# A nanobody against the helical face of an SCP2 domain protein

This site on an SCP2 domain-containing protein from an Actinomycetes bacterium mixes methionine and aromatic side chains with aspartates and arginines. A binder has to cover the greasy surface while leaving the neighbouring charges and hydroxyl groups either a partner or access to water.

Target sequence: MKLLSDEWLAFVSEQAAALPRSEGASLVMQHVVSGSPSGKVQCWVELRDGELVDLAVGKRADATCTITWTYEDALAALRGADLDVAFMRGRLKLDGDYRSFMYDLRPVFASPEGQALLAAVRSVTED

Starting nanobody sequence: QVQLQESGGGLVQAGGSLRLSCAASGNIDAFYHAGWYRQAPGKEREFVAAILWTGKTDYADSVKGRFTISRDNAKNTVYLQMNSLKPEDTAVYYCASILYDYWGQGTQVTVSS

All structures and binding changes here were computed by a model, and none was measured. Numbering runs sequentially along each chain, without an antibody numbering scheme. Each trial was built on the best design so far, called the reference, and compared with it.

In the starting model, the binder's CDR3 lay against target Phe87, Met88 and Tyr98. CDR1 reached target Asp84, Met88, Tyr103 and Arg106, while Lys56 and Asp58 in CDR2 formed salt bridges with target Asp82 and Arg89, respectively.

## CDR3 and the surface around target Phe87 and Met88

Trial 1 made Trp53→Phe + Ile98→Leu + Leu99→Arg + Tyr100→Asp, and predicted binding surpassed that of the starting design. Binder Ile98 had touched only target Phe87, whereas Leu98 also reached Tyr98 and Tyr103. Leucine branches farther from the backbone, which may have suited this aromatic cluster. Binder residue 99 moved from target Tyr98 to Phe87, and Phe53 stayed against target Arg106. Binder Asp100 gave up the tyrosine's packing on target Phe87 and its hydrogen bonds to the backbone of Phe87 and Met88. No swap could be credited alone, and all four entered the reference.

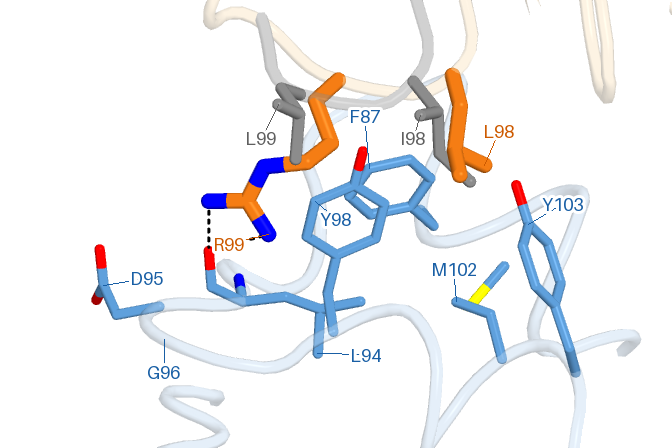
Leu99→Arg and Ile98→Leu near target Phe87, Tyr98 and Tyr103, with old side chains gray, new ones orange and target residues blue. Each close-up shows one of several predicted models, with close polar atoms joined by dashes; the description keeps to bonds found in a majority of the models.

In trial 2, adding Gly35→Leu was predicted to make binding far weaker. Binder Gly35 had only grazed target Met88, and leucine found no lasting contact. The pose shifted, separating binder His33 from target Asp84 and breaking the hydrogen bond from binder Tyr32 to target Arg106. There was probably too little room for a bulky side chain, and glycine was retained.

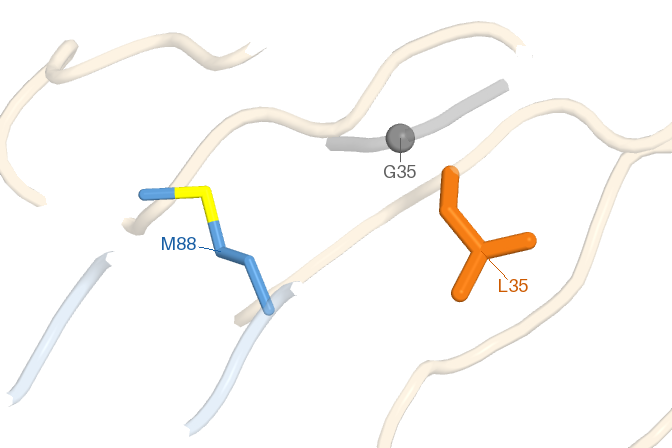
Gly35→Leu beside target Met88.

Trial 3 tried Phe53→Trp + Leu98→Ile + Arg99→Leu; binding dropped, according to the model. Binder Ile98 touched target Phe87 and Met88 but lost Tyr98 and Tyr103. Binder Leu99 picked up those tyrosines, with a backbone hydrogen bond to Tyr98, and Trp53 still met target Arg106. Because contacts were largely redistributed, they did not clearly explain the loss. The reference stood.

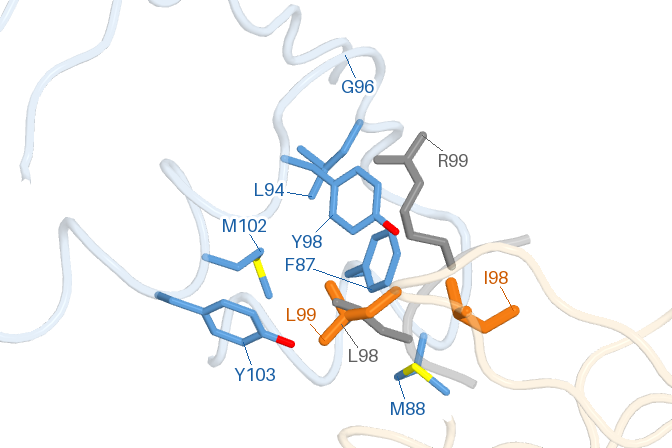
Arg99→Leu and Leu98→Ile with target Phe87, Met88, Tyr98 and Tyr103.

## CDR2, its neighbours and the charged rim

Trial 4 introduced Leu52→Val + Lys56→Val + Asp58→Gln + Arg99→Val, and the predicted hold on the target was far looser than the reference's. The model could not place this variant reliably, so its contacts were unknown. The swaps removed the charges that had paired with target Asp82 and Arg89 and shortened the side chains that had rested on Asp84 and Phe87. Lost charge pairing was a plausible cause, though not an isolated one, and the set was dropped.

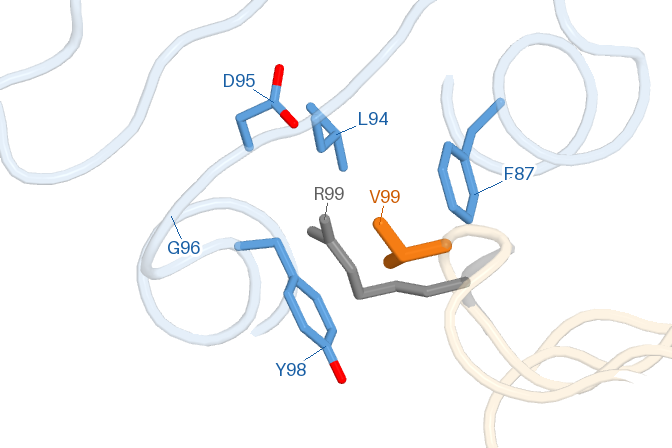
Arg99→Val with target Phe87, Leu94 and Tyr98.

In trial 5, the computed effect of His33→Trp + Asp58→Gln + Tyr59→Trp + Arg99→Ile was to weaken binding greatly. In a shifted pose, binder Trp33 lay on target Phe87, Tyr98 and Tyr103, without histidine's hydrogen bond to Asp84. Binder Gln58 still touched target Arg89 but, being neutral, could not form the salt bridge. Binder Trp59 kept the backbone bond to that arginine, and Ile99 added contact with target Tyr98. The new packing apparently did not repay the lost polar interactions, and nothing was kept.

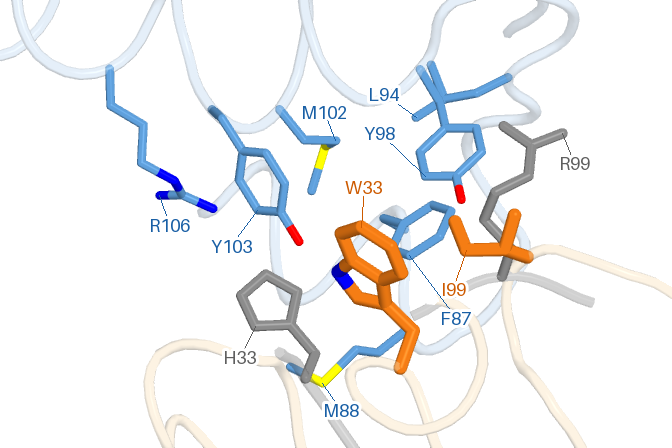
His33→Trp and Arg99→Ile among target Phe87, Tyr98 and Tyr103.

Trial 6 made Leu52→Asn + Phe53→Tyr + Tyr59→Asp + Ser97→Tyr, and modelled binding trailed the reference's by a wide margin. Binder Leu52 had rested on target Asp84. Asn52 also hydrogen-bonded to target Asp82, while binder Lys56 lost its salt bridge to that residue, possibly a poor exchange. Binder Tyr32 also came away from target Tyr103 and Arg106. Binder positions 53 and 59 kept their contacts, and position 97 still had no steady partner. The variant was set aside.

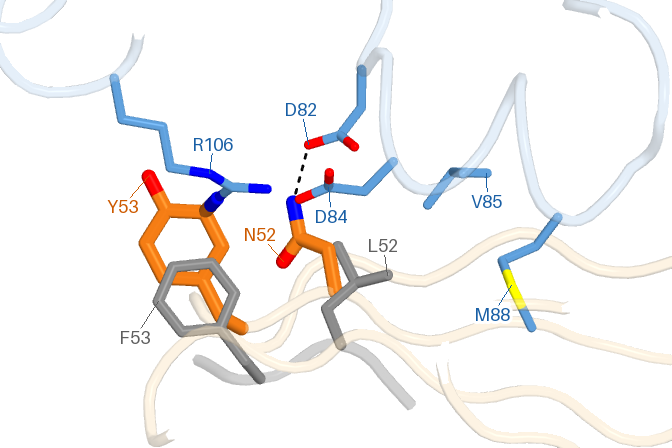
Leu52→Asn and Phe53→Tyr near target Asp82, Asp84 and Arg106.

In trial 7, adding Tyr59→Glu was expected to leave binding about the same. This binder position bonded to target Arg89 through its backbone, which glutamate supplied just as tyrosine had. That probably explained the tolerance for such a different side chain. The reference kept Tyr59.

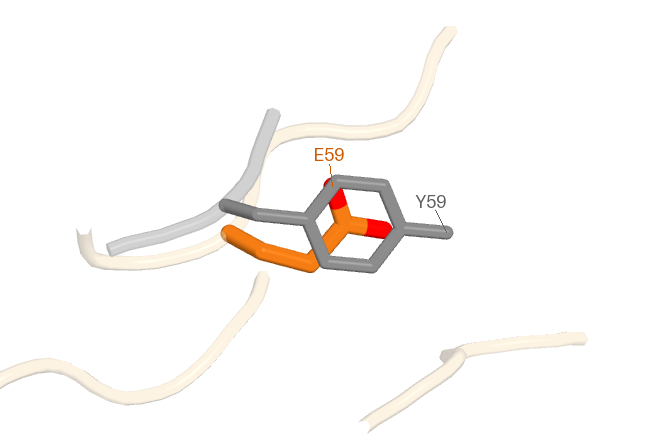
Tyr59→Glu, with no target residue close enough to be drawn.

## CDR1 and the target's tyrosines

Trial 8 tried Tyr32→Asp + His33→Phe + Leu98→Ile + Arg99→Leu; predicted binding fell. Binder Asp32 traded contacts with target Tyr103 and Arg106 for a salt bridge to the target's Arg99. The pose moved, and binder Phe33 lay on target Phe87 and Tyr98 with no hydrogen bond to Asp84. Binder Ile98 retained only target Phe87, while Leu99 spread across target Phe87, Leu94 and Tyr98. Lost CDR1 hydrogen bonds may have contributed, and the reference was unchanged.

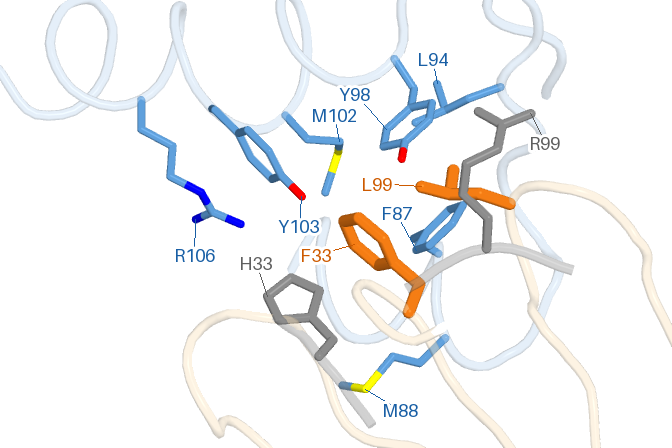
Arg99→Leu and His33→Phe with target Phe87, Leu94 and Tyr98.

Trial 9 introduced His33→Asp + Phe53→His + Arg99→Leu, and the modelled hold was firmer than the reference's. The binder settled into a different pose, in which its residue 33 left target Asp84 and Met88, rested on Phe87 and hydrogen-bonded to Tyr98 and Tyr103. A carboxylate is a good acceptor for tyrosine hydroxyls, so this plausibly helped, although the swap was not tested alone.

Binder Leu99 lay on target Tyr98 instead of Phe87, and His53 lost target Arg106 without finding a steady replacement. Binder Asp29 and Tyr32 now reached target Arg99, while framework Tyr37 and Phe47 let go of target Met88. All three swaps were carried forward.

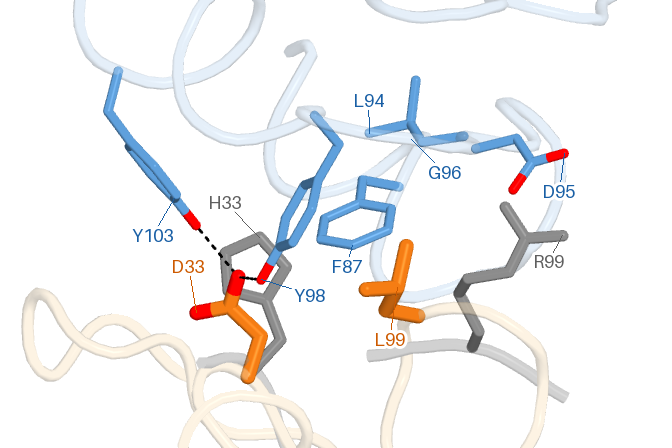
His33→Asp and Arg99→Leu near target Phe87, Tyr98 and Tyr103, with the old binder laid onto the new pose.

## The interface margins and target Met88

In trial 10, Thr54→Val left predicted binding essentially as it was. Both binder side chains leaned on target Tyr103. They are similar in shape, so the threonine hydroxyl seemed to matter little. Thr54 stayed.

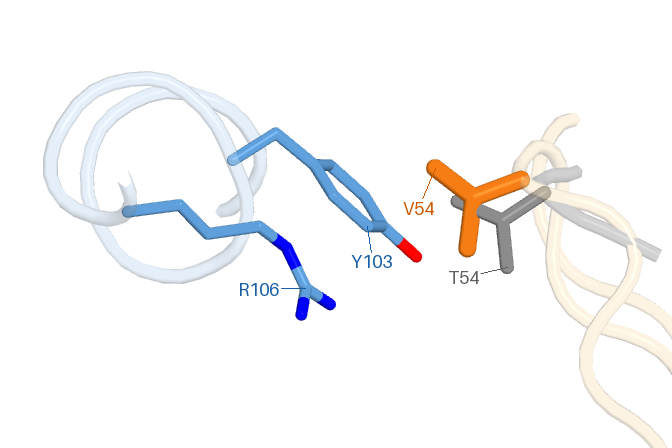
Thr54→Val beside target Tyr103 and Arg106.

Trial 11 made Asp100→Phe, and computed binding surpassed that of the reference. Neither side chain held a steady contact with the target, so direct packing did not explain the gain. Elsewhere, binder Asp29 gained a salt bridge to target Arg99, and binder His53 came against target Tyr103. The effect may have been indirect, through loop shape or the removal of a negative charge. Phe100 joined the reference.

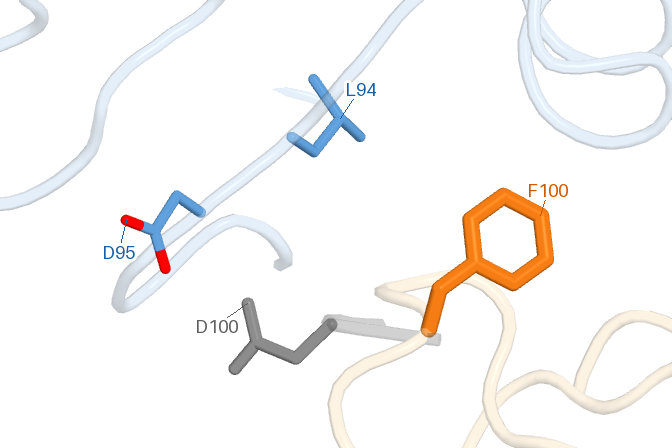
Asp100→Phe with target Leu94 and Asp95.

In trial 12, adding Ala50→Tyr was predicted to make binding much weaker. The binder's small alanine had sat against target Met88, and with tyrosine there the model found no trustworthy pose. The ring probably took up space that the methionine needed. Ala50 was retained.

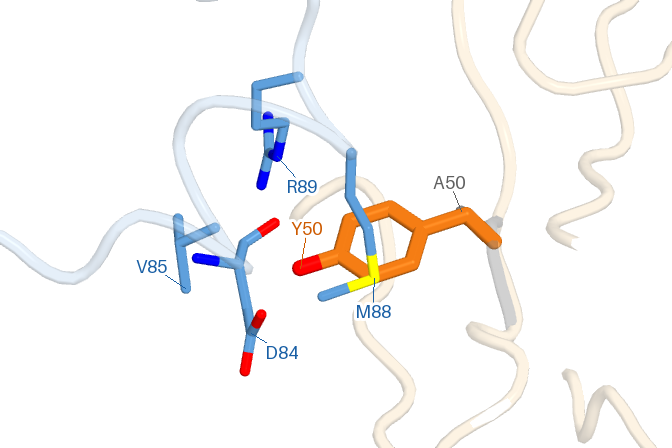
Ala50→Tyr near target Asp84, Val85, Met88 and Arg89, with the variant laid onto the earlier design's pose.

## The loops around target Tyr98, Arg99 and Tyr103

Trial 13 tried Tyr32→Asp + Asp33→Asn + His53→Trp + Leu98→Ile; binding dropped sharply in the model. Binder Asn33 kept the hydrogen bond to target Tyr98 but lost Tyr103. Binder Asp32 also left target Tyr103 and paired with target Arg99, whose salt bridge to binder Asp29 disappeared. Binder positions 53 and 98 kept the same partners. This pointed to CDR1's reduced grip on target Tyr103 as a possible cause, and the swaps were discarded.

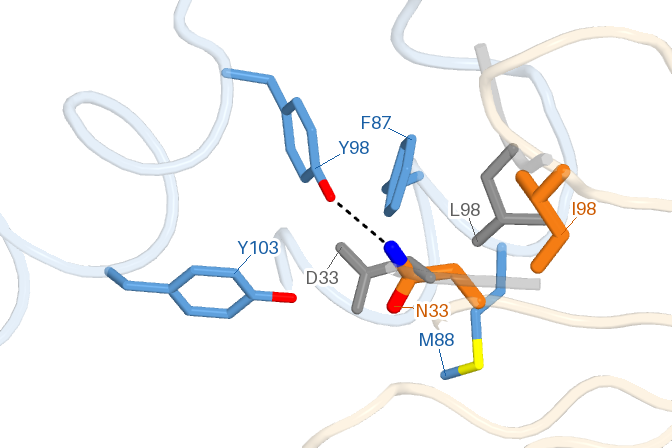
Asp33→Asn and Leu98→Ile among target Phe87, Met88, Tyr98 and Tyr103.

Trial 14 introduced Asp33→Tyr + Thr54→Val + Leu99→Trp, and the expected hold was far looser than the reference's. Binder Tyr33 hydrogen-bonded to target Asp84 and Arg106 in place of Tyr98 and Tyr103. Binder His53 lost target Tyr103, and Val54 lacked threonine's faint contact with it. Binder Trp99 added target Phe87 and Met102 to leucine's partners, Leu94 and Tyr98. Wider coverage apparently could not replace the bonds to the tyrosines, and the reference stood.

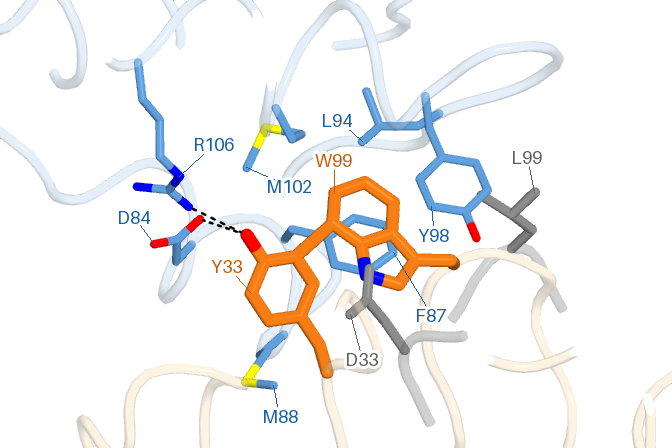
Asp33→Tyr and Leu99→Trp with target Asp84, Phe87, Tyr98, Met102 and Arg106.

In trial 15, the predicted effect of Tyr32→Val + Tyr59→Val + Leu98→Met was to weaken binding. Binder Val32 still touched target Arg99 but no longer reached Tyr103, and binder Asp29 lost its salt bridge. Binder Val59 preserved the backbone bond to target Arg89, and Met98, like leucine, lay on target Phe87 and Met88. The missing ring at position 32 was the most visible suspect, though it was not isolated. None of the swaps was kept.

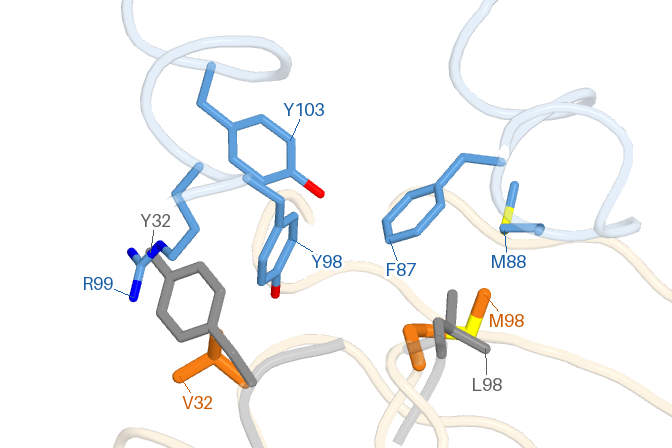
Leu98→Met and Tyr32→Val near target Phe87, Met88, Arg99 and Tyr103.

Trial 16 made Tyr32→Asp + Asp33→Phe + His53→Phe + Lys56→Arg, and predicted binding fell far behind the reference's. Binder positions 32, 33 and 53 all lost target Tyr103. Asp32 instead engaged target Tyr98 and Arg99, and Phe53 moved onto that arginine. Binder Phe33 touched target Phe87 and Tyr98, but its ring could not replace aspartate's hydrogen bonds, and binder Leu98 slipped off Phe87. Binder Arg56 preserved lysine's salt bridges to target Asp82 and Asp84, making it a less likely cause. The set was dropped.

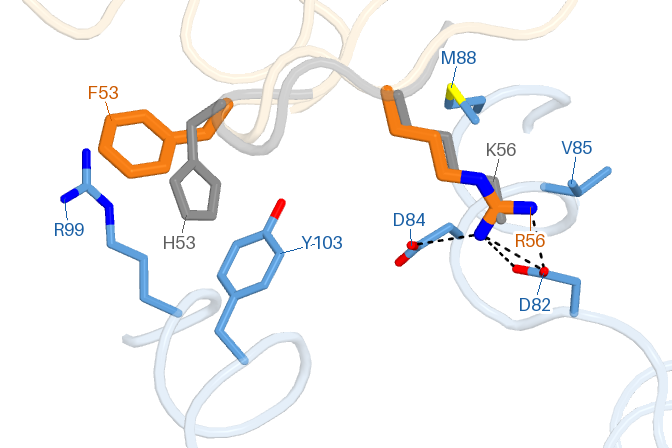
Lys56→Arg and His53→Phe with target Asp82, Asp84, Arg99 and Tyr103.

In trial 17, adding Asp29→Gln was predicted to make little difference to binding. The binder's aspartate had held target Arg99 by a salt bridge and a backbone hydrogen bond, whereas glutamine only brushed it. That pairing therefore seemed dispensable, and was unlikely by itself to explain the gain in trial 11 or the losses in trials 13 and 15. Asp29 remained.

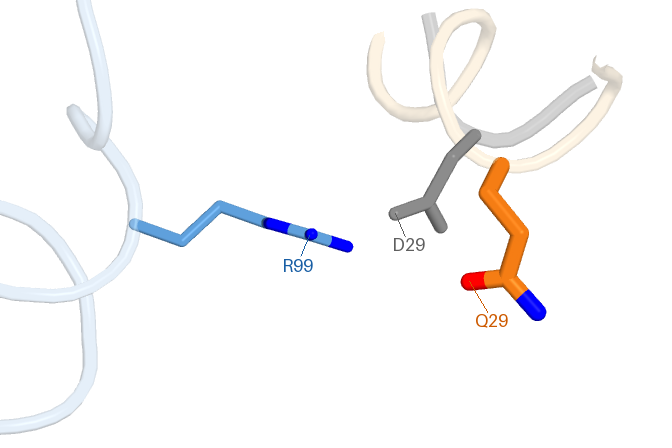
Asp29→Gln beside target Arg99.

## The whole interface

The best design came from trial 11 and was predicted to bind far better than the starting nanobody. It carried His33→Asp + Trp53→His + Ile98→Leu + Tyr100→Phe, with binder position 99 back at its original leucine.

Final sequence: QVQLQESGGGLVQAGGSLRLSCAASGNIDAFYDAGWYRQAPGKEREFVAAILHTGKTDYADSVKGRFTISRDNAKNTVYLQMNSLKPEDTAVYYCASLLFDYWGQGTQVTVSS

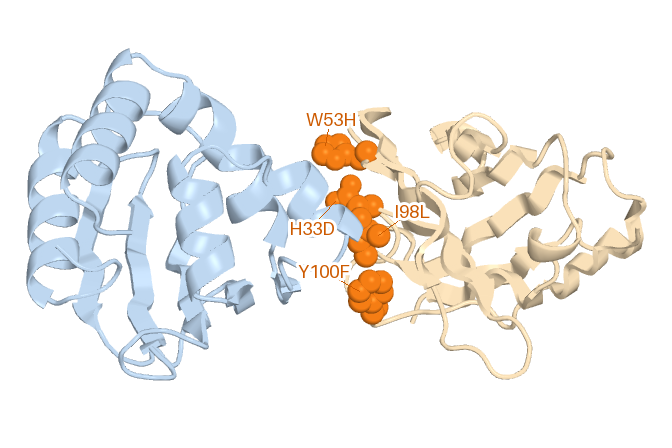
The final complex, with the target pale blue, the binder pale orange and side chains that differ from the start shown as orange spheres.

The predictions favored a binder that covered the target's hydrophobic patch while offering its tyrosines a polar partner. Binder Leu52 and Leu98 covered target Phe87 and Met88, and binder Leu99 lay on target Leu94 and Tyr98. The short, acidic Asp33 bonded to target Tyr98 and Tyr103, with the rings of binder Tyr32 and His53 also against Tyr103. At the rim, the favored design paired a positive residue at 56 with target Asp82 and Asp84, and a negative one at 58 with target Arg89. These preferences came from combined swaps, so each remained an inference.

Single swaps gave clearer guidance. The predictions favored small residues at binder positions 35 and 50, and phenylalanine over aspartate at 100, while tolerating the changes tried singly at 29, 54 and 59. They argued most directly against crowding target Met88. With less certainty, they also argued against removing the charges at 56 and 58, giving up the ring at 32, or placing a large aromatic side chain at 33.